Tuning a nanobody against a Perkinsus marinus receptor protein

A helix-borne tryptophan anchors this site on the putative membrane-associated progesterone receptor of Perkinsus marinus. It shares the surface with other aromatic rings, a methionine and several charged side chains. Every structure and binding effect described here is computed, and none is measured.

Target sequence: MTIPTKAGWTAAELSAYDGSNDTPILIGVKGKVYNVWTRPDFYGPGGGYHVFAGRDASRLLAKGILDEADDNGEELNKHELEQLDDWAQMFESKYPYVGTLAE

Starting nanobody: EVQLVESGGGLVQAGGSLRLSCAASGSSFRLFFSRWYRQAPGKQRELVASITDDGTTKYVDSVKGRFTISRDNAENTLYLQMNSLKPEDTAVYYCWDLDPGRKLKPYWGQGTQVTVSS

This is the structural model for those sequences.
Amino acid sequence: MTIPTKAGWTAAELSAYDGSNDTPILIGVKGKVYNVWTRPDFYGPGGGYHVFAGRDASRLLAKGILDEADDNGEELNKHELEQLDDWAQMFESKYPYVGTLAE
Amino acid sequence: EVQLVESGGGLVQAGGSLRLSCAASGSSFRLFFSRWYRQAPGKQRELVASITDDGTTKYVDSVKGRFTISRDNAENTLYLQMNSLKPEDTAVYYCWDLDPGRKLKPYWGQGTQVTVSS
């Protein structure tokens, strides 16, 4: 499945792309959106990281959490920003870029 | 429990070569998105090279053409071939791996010393 590159992906638009019913799996990381369809074992339904699918996962990845309820809502500290950057570099190296997150 | 263990460091003359290895020990852990970092005395740790599980590599400019990162999936081992070594390459070299299938934080090795004499 092919997703054209798009500026300004909204949360509503992303939410349709969580791998359910063989949709593409899109994940927002650090302002960018990536197609991770090649790893449904991680990010698809039943995968350990499915909570990231179809959404901006930046805060979860930065904080190293799998549940939004564990997010304290505070600004990301230096260590959390470094961890987010590690994830962003991995996504950029591994997965096709398909656009930017809407503000 | 997974541990990353570096080996192959040592003392070498400028212009020489070393090959560093990083083995992942423990259960069924598989290397995924791997890096070598280095840290010279009194300096911040810096990225040297990275490799994905499908073999895509990147290098910092100061080592391009001299260092080669590689992996052996059958042995679950990461390598750094270092050629044309310079005194400024002297550092502790660390292996690093981010495995999104296992946990949200990267694994670090203990480091191996590389010393390049002039």

Numbering runs sequentially along each chain, not by an antibody scheme. In the starting model, the binder's third recognition loop, CDR3, sets Leu98, Pro100 and Leu104 against that tryptophan, the target's Trp87. In CDR1, Phe32 and Phe33 cover the target's Met90, while Asp53 in CDR2 forms salt bridges with the target's Arg39 and Lys94. Each mutant is built from the current lead, the best binder design so far, and compared with it.

1. Carrying Pro106→Tyr, the binder is predicted to bind less well than the starting design. The proline, in CDR3, only grazes the target's Asp86, and the tyrosine mutant cannot be placed reliably on the target. So faint a contact explains little, though proline's rigid ring may help shape the loop.

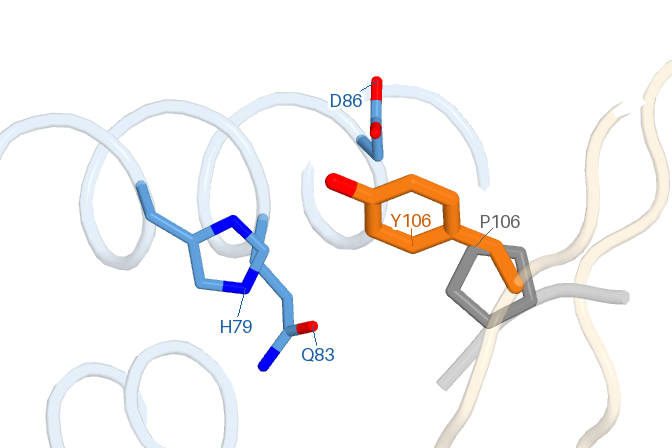
Pro106→Tyr, with the old side chain in gray, the new one in orange and the target's His79, Gln83 and Asp86 in blue. Here and below, any dashes link polar atoms that lie close in one sampled model; the text follows the consensus of the predictions, so the two can differ.

2. In silico, Phe32→Ile/Arg35→Glu should lower affinity. In CDR1, Phe32 rests on the target's Phe42, Met90 and Lys94, while Arg35 forms a salt bridge with the target's Asp86 and a hydrogen bond to its Gln89. The mutant's binding mode is uncertain. Glutamate could repel Asp86, and isoleucine offers less surface, but neither replacement can be blamed alone.

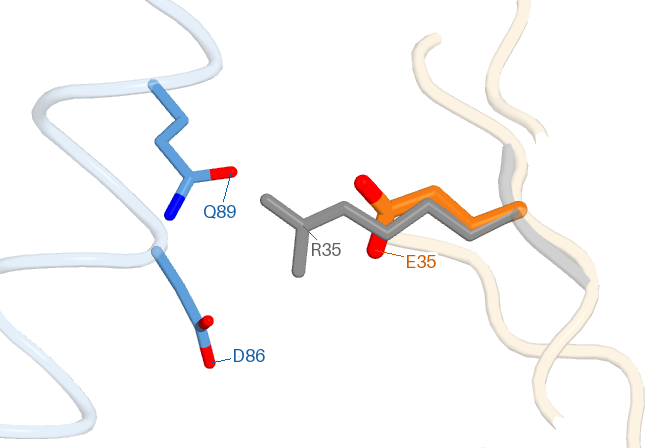
Arg35→Glu, overlaid on the earlier design's pose, with the target's Asp86 and Gln89.

3. After Leu98→Phe/Lys105→Arg, predicted binding deteriorates. Both positions are in CDR3, where Leu98 lies against the target's Trp87 and Met90, and Lys105 just brushes its Gln83. No dependable complex emerges for the mutant. A rigid ring may fit poorly in the leucine's space, although the arginine could also contribute.

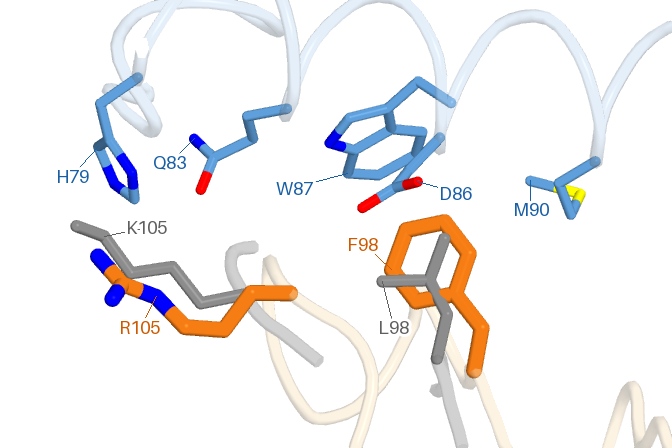
Leu98→Phe/Lys105→Arg with the target's Gln83, Asp86, Trp87 and Met90.

4. Gly101→Tyr is worth a look, because it impairs modelled binding. This CDR3 glycine skims the target's Phe42 and Tyr49, and where the tyrosine would sit is unresolved. Perhaps this loop, with Pro100 next door, cannot easily accommodate a large side chain.

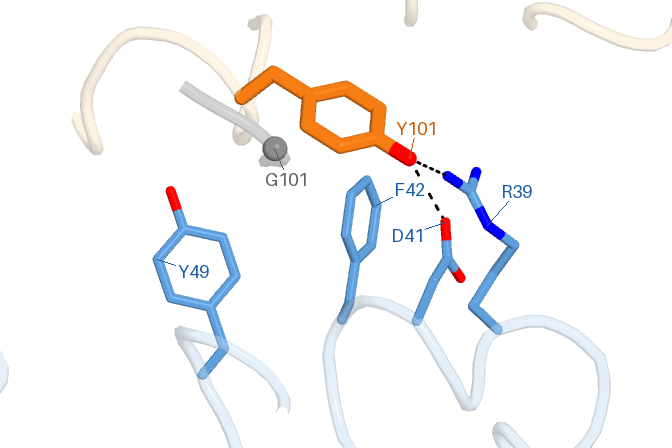
Gly101→Tyr with the target's Arg39, Asp41, Phe42 and Tyr49.

5. With Leu104→Ile, the binder is expected to bind more weakly than the current lead. This CDR3 leucine nestles among the target's Tyr49, Phe52, Gly64, Ile65, Leu66 and Trp87, with a backbone hydrogen bond to Trp87. The mutant has no trustworthy placement. Isoleucine is similarly greasy but branches nearer the backbone, which suggests that shape matters in this pocket.

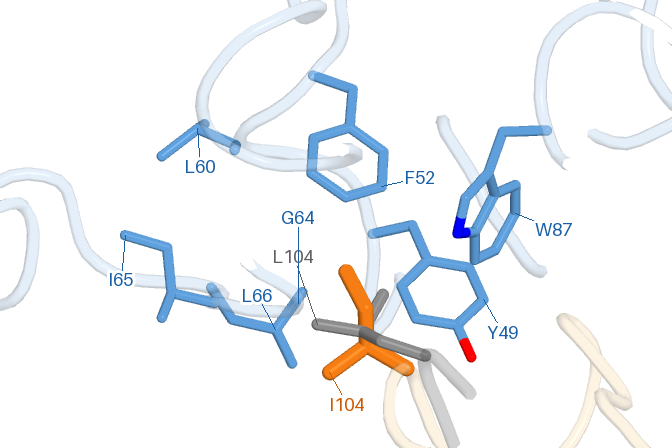
Leu104→Ile among the target's Tyr49, Phe52, Leu66 and Trp87.

6. By computation, Arg35→Tyr/Leu104→Ile should reduce affinity. Tyrosine lacks the charge that pairs Arg35 with the target's Asp86, and the new contacts cannot be read with confidence. Since the isoleucine is already unfavorable alone, the tyrosine's own effect is unknown.

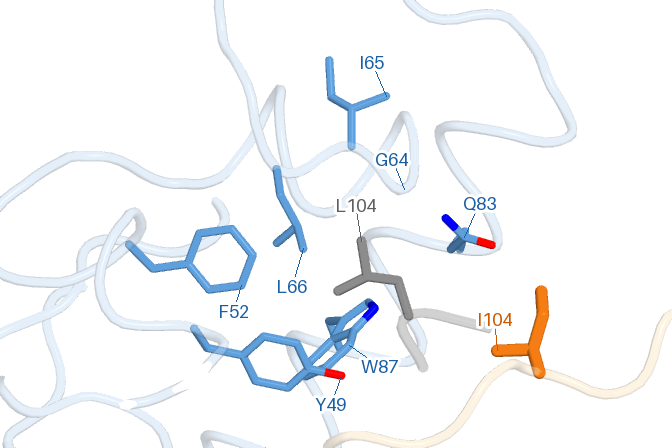
Leu104→Ile, overlaid on the earlier design's pose, with the target's Tyr49, Leu66, Gln83 and Trp87.

7. Following Leu104→Thr, modelled binding worsens. Threonine is small, polar and branched near the backbone, so it probably fills the leucine's pocket by the target's Tyr49, Leu66 and Trp87 poorly. The mutant's structure is too uncertain to confirm that.

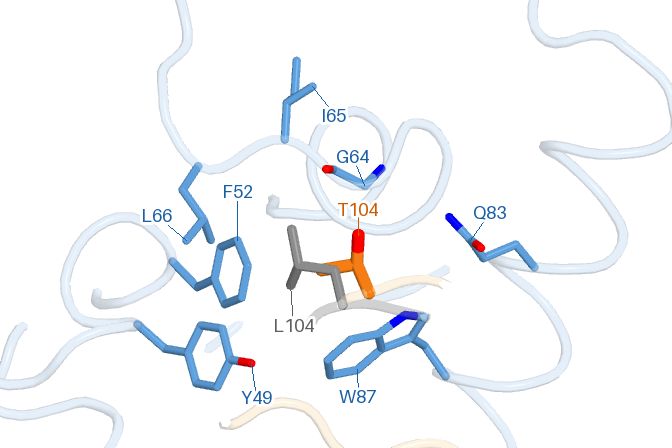
Leu104→Thr with the target's Tyr49, Phe52, Leu66 and Trp87.

8. Arg35→Gln/Gly101→Pro deserves a look, because it is predicted to weaken binding. Glutamine can hydrogen-bond but cannot keep the salt bridge to the target's Asp86. Proline stiffens CDR3 where the glycine passes the target's Phe42 and Tyr49. Either could matter, and the mutant settles into no clear binding mode.

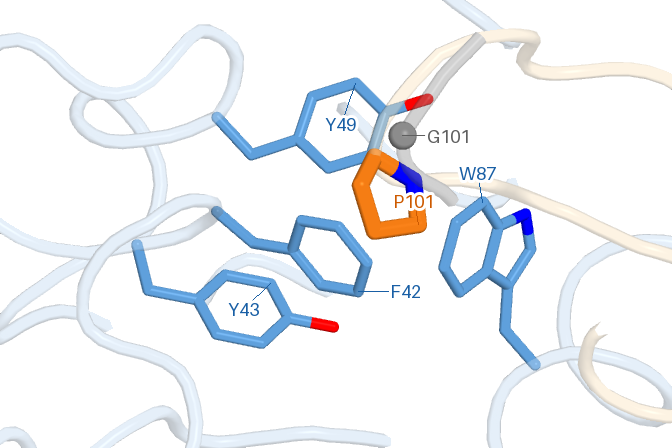
Gly101→Pro, overlaid on the earlier design's pose, with the target's Phe42, Tyr43, Tyr49 and Trp87.

9. Carrying Asp54→Gln, the binder falls behind the current lead in predicted binding. This CDR2 aspartate makes only glancing contact with the target's Lys94, and the glutamine's position is unclear. Opposite charges attract even without close contact, so neutralizing the aspartate may remove a useful pull.

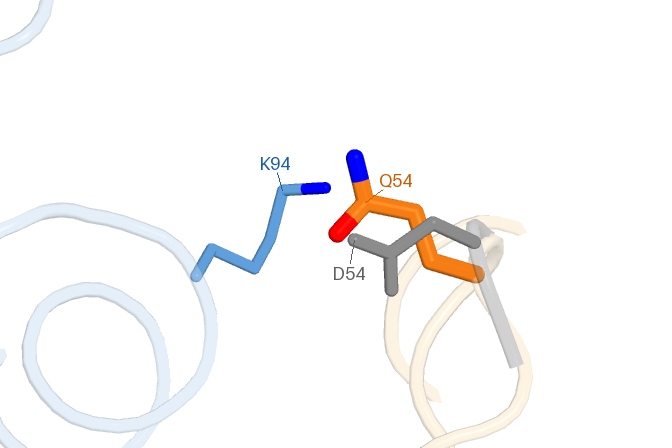
Asp54→Gln with the target's Lys94.

10. In silico, Asp54→Tyr/Trp96→Phe should weaken affinity. The charge near the target's Lys94 goes again, and a smaller ring replaces the CDR3 tryptophan that leans on the target's Asp86. No reliable complex shows what they do instead. The outcome fits a role for Asp54's charge without isolating it.

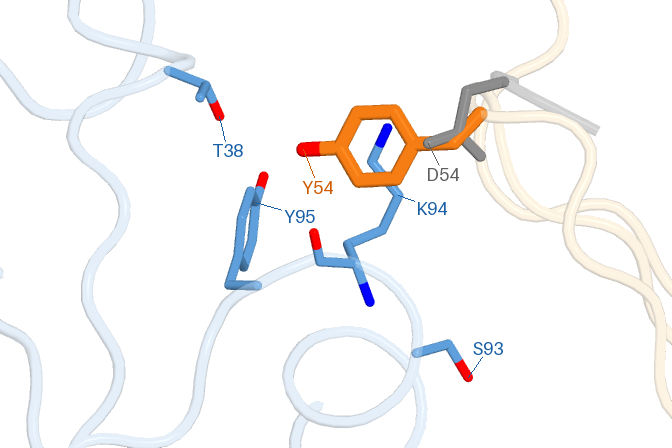
Asp54→Tyr, overlaid on the earlier design's pose, with the target's Thr38, Ser93, Lys94 and Tyr95.

11. After Leu104→Lys, computed binding declines. The mutant cannot be positioned with any certainty, but burying a charge where leucine meets the target's Phe52, Leu66 and Trp87 would probably be costly. The starting design is still the current lead.

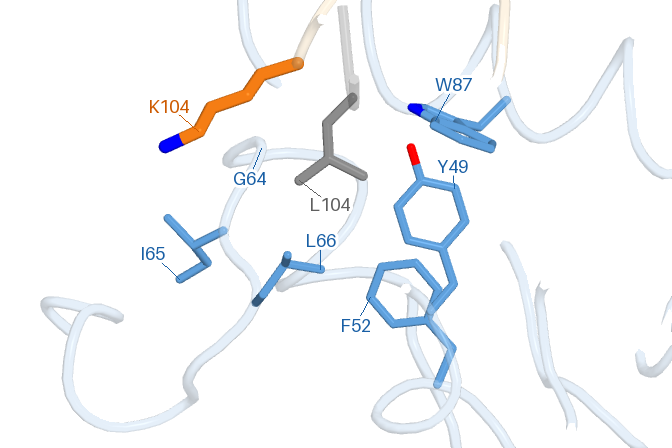
Leu104→Lys, overlaid on the earlier design's pose, with the target's Tyr49, Phe52, Leu66 and Trp87.

12. Pro100→Met is worth a look, because it improves predicted binding. Like the proline, this CDR3 methionine lies against the target's Phe42, Tyr49 and Trp87 and makes a backbone hydrogen bond to Tyr49. Nearby, the binder's Leu98 gains contact with the target's Asp86, while Leu104 loses the target's Phe52 and Ile65 and its backbone hydrogen bond to Trp87. A flexible, sulfur-containing side chain may fit the aromatic rings better, or removing proline may let the loop relax. This mutant becomes the current lead.

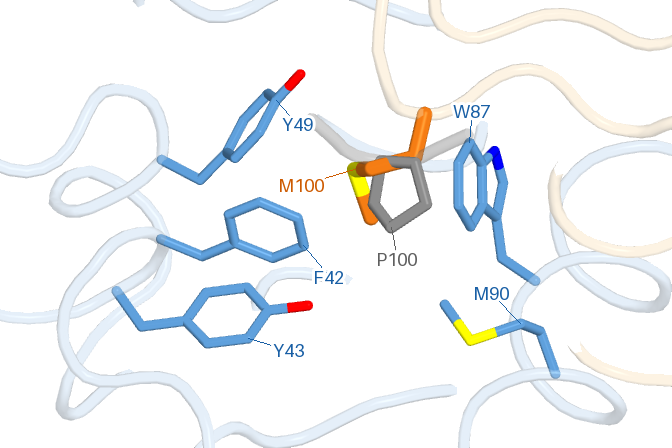
Pro100→Met with the target's Phe42, Tyr43, Tyr49, Trp87 and Met90.

13. With Leu104→Phe, the binder is predicted to bind about as well as the current lead. The ring keeps the leucine's contacts with the target's Tyr49, Gly64, Leu66 and Trp87 and also reaches Phe52 and Leu61. However, the lead's backbone hydrogen bond to the target's Gln83 disappears. The gain and loss may cancel, and Leu104 stays.

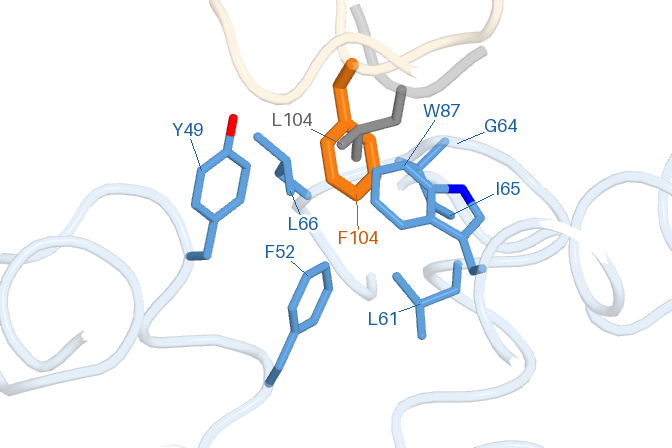
Leu104→Phe among the target's Tyr49, Phe52, Leu61, Leu66 and Trp87.

14. By computation, Phe29→Tyr/Phe33→Tyr should raise affinity. Each replacement adds a hydroxyl to a CDR1 ring. Position 29 has no lasting contact with the target before or after, and position 33 rests on the target's Gln89 and Met90 either way. The contacts do not explain the gain or say which replacement supplies it. Both carry forward.

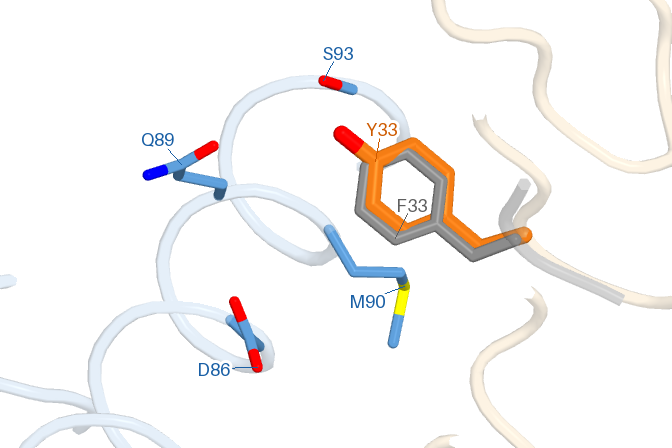
Phe33→Tyr with the target's Asp86, Gln89, Met90 and Ser93.

15. Following Thr56→Ile, modelled binding improves. This CDR2 position keeps its branched shape and becomes more hydrophobic, yet both residues only graze the target's Ser93. The contacts leave the benefit unexplained. Ile56 joins the current lead.

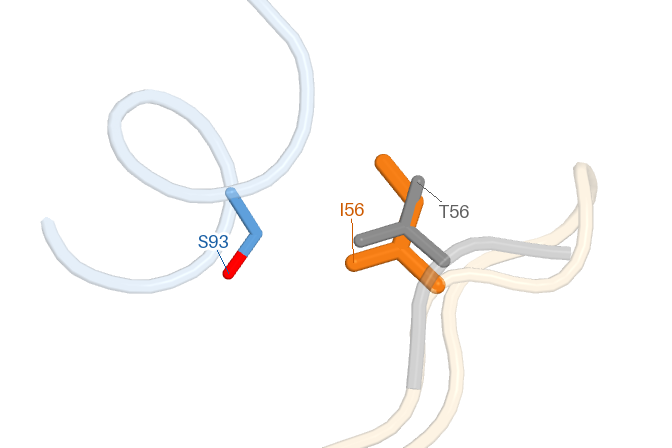
Thr56→Ile with the target's Ser93.

16. Gly101→Tyr merits a second look, because on the current lead it strengthens predicted binding. Where the glycine only skims the target's Tyr49, the tyrosine settles against its Phe42. The binder's Leu98 also regains a contact with the target's Asp86 that had lapsed. The same replacement is unfavorable in mutant 4, so context matters. Having methionine instead of proline next door plausibly lets the ring find its place, though the binder has also changed at positions 29, 33 and 56. Tyr101 is kept.

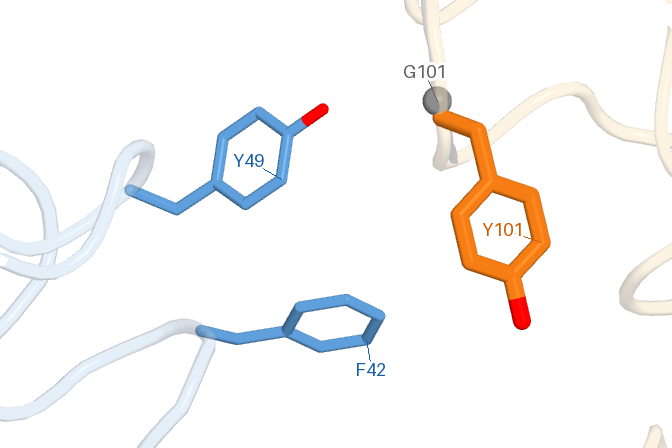
Gly101→Tyr with the target's Phe42 and Tyr49.

The best design overall carries Phe29→Tyr/Phe33→Tyr/Thr56→Ile/Pro100→Met/Gly101→Tyr. It is predicted to bind far better than the start, and its interface is modelled with confidence.

Final nanobody: EVQLVESGGGLVQAGGSLRLSCAASGSSYRLFYSRWYRQAPGKQRELVASITDDGITKYVDSVKGRFTISRDNAENTLYLQMNSLKPEDTAVYYCWDLDMYRKLKPYWGQGTQVTVSS

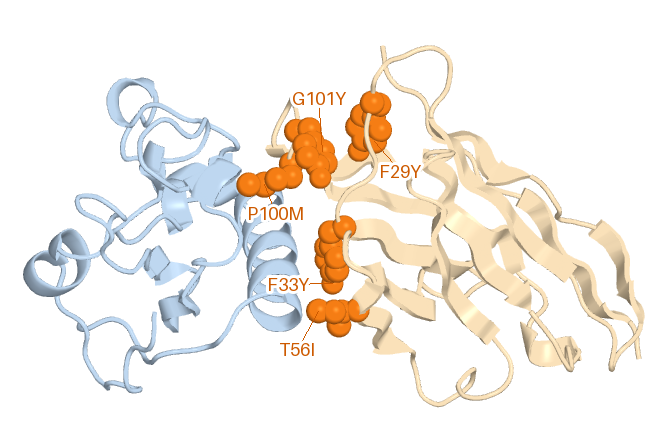
The final complex, with the target in pale blue, the binder in pale orange and side chains that differ from the start as orange spheres.

What does this target want? The predictions favor a hydrophobic CDR3 spread over its aromatic patch. That means a flexible methionine at binder position 100 against the target's Phe42, Tyr43, Tyr49 and Trp87, leucine at 98 against Trp87 and, in this setting, tyrosine at 101 against Phe42. Position 104 suits leucine and, alongside Met100, tolerates phenylalanine. In CDR1, aromatic rings at 32 and 33 cover the target's Met90. The tyrosine pair at 29 and 33 and isoleucine at 56 are favored for reasons the contacts do not reveal.

Around that core, the favored design matches charges: Arg35 pairs with the target's Asp86, Asp53 with its Arg39 and Lys94, and Asp54 now forms a salt bridge with Lys94 too. The predictions argue against removing the binder's charge at 54, putting tyrosine at 106, or using isoleucine, threonine or lysine at 104. They also lean toward keeping Phe32, Arg35, Trp96 and Leu98, although these binder residues are only ever replaced together with another.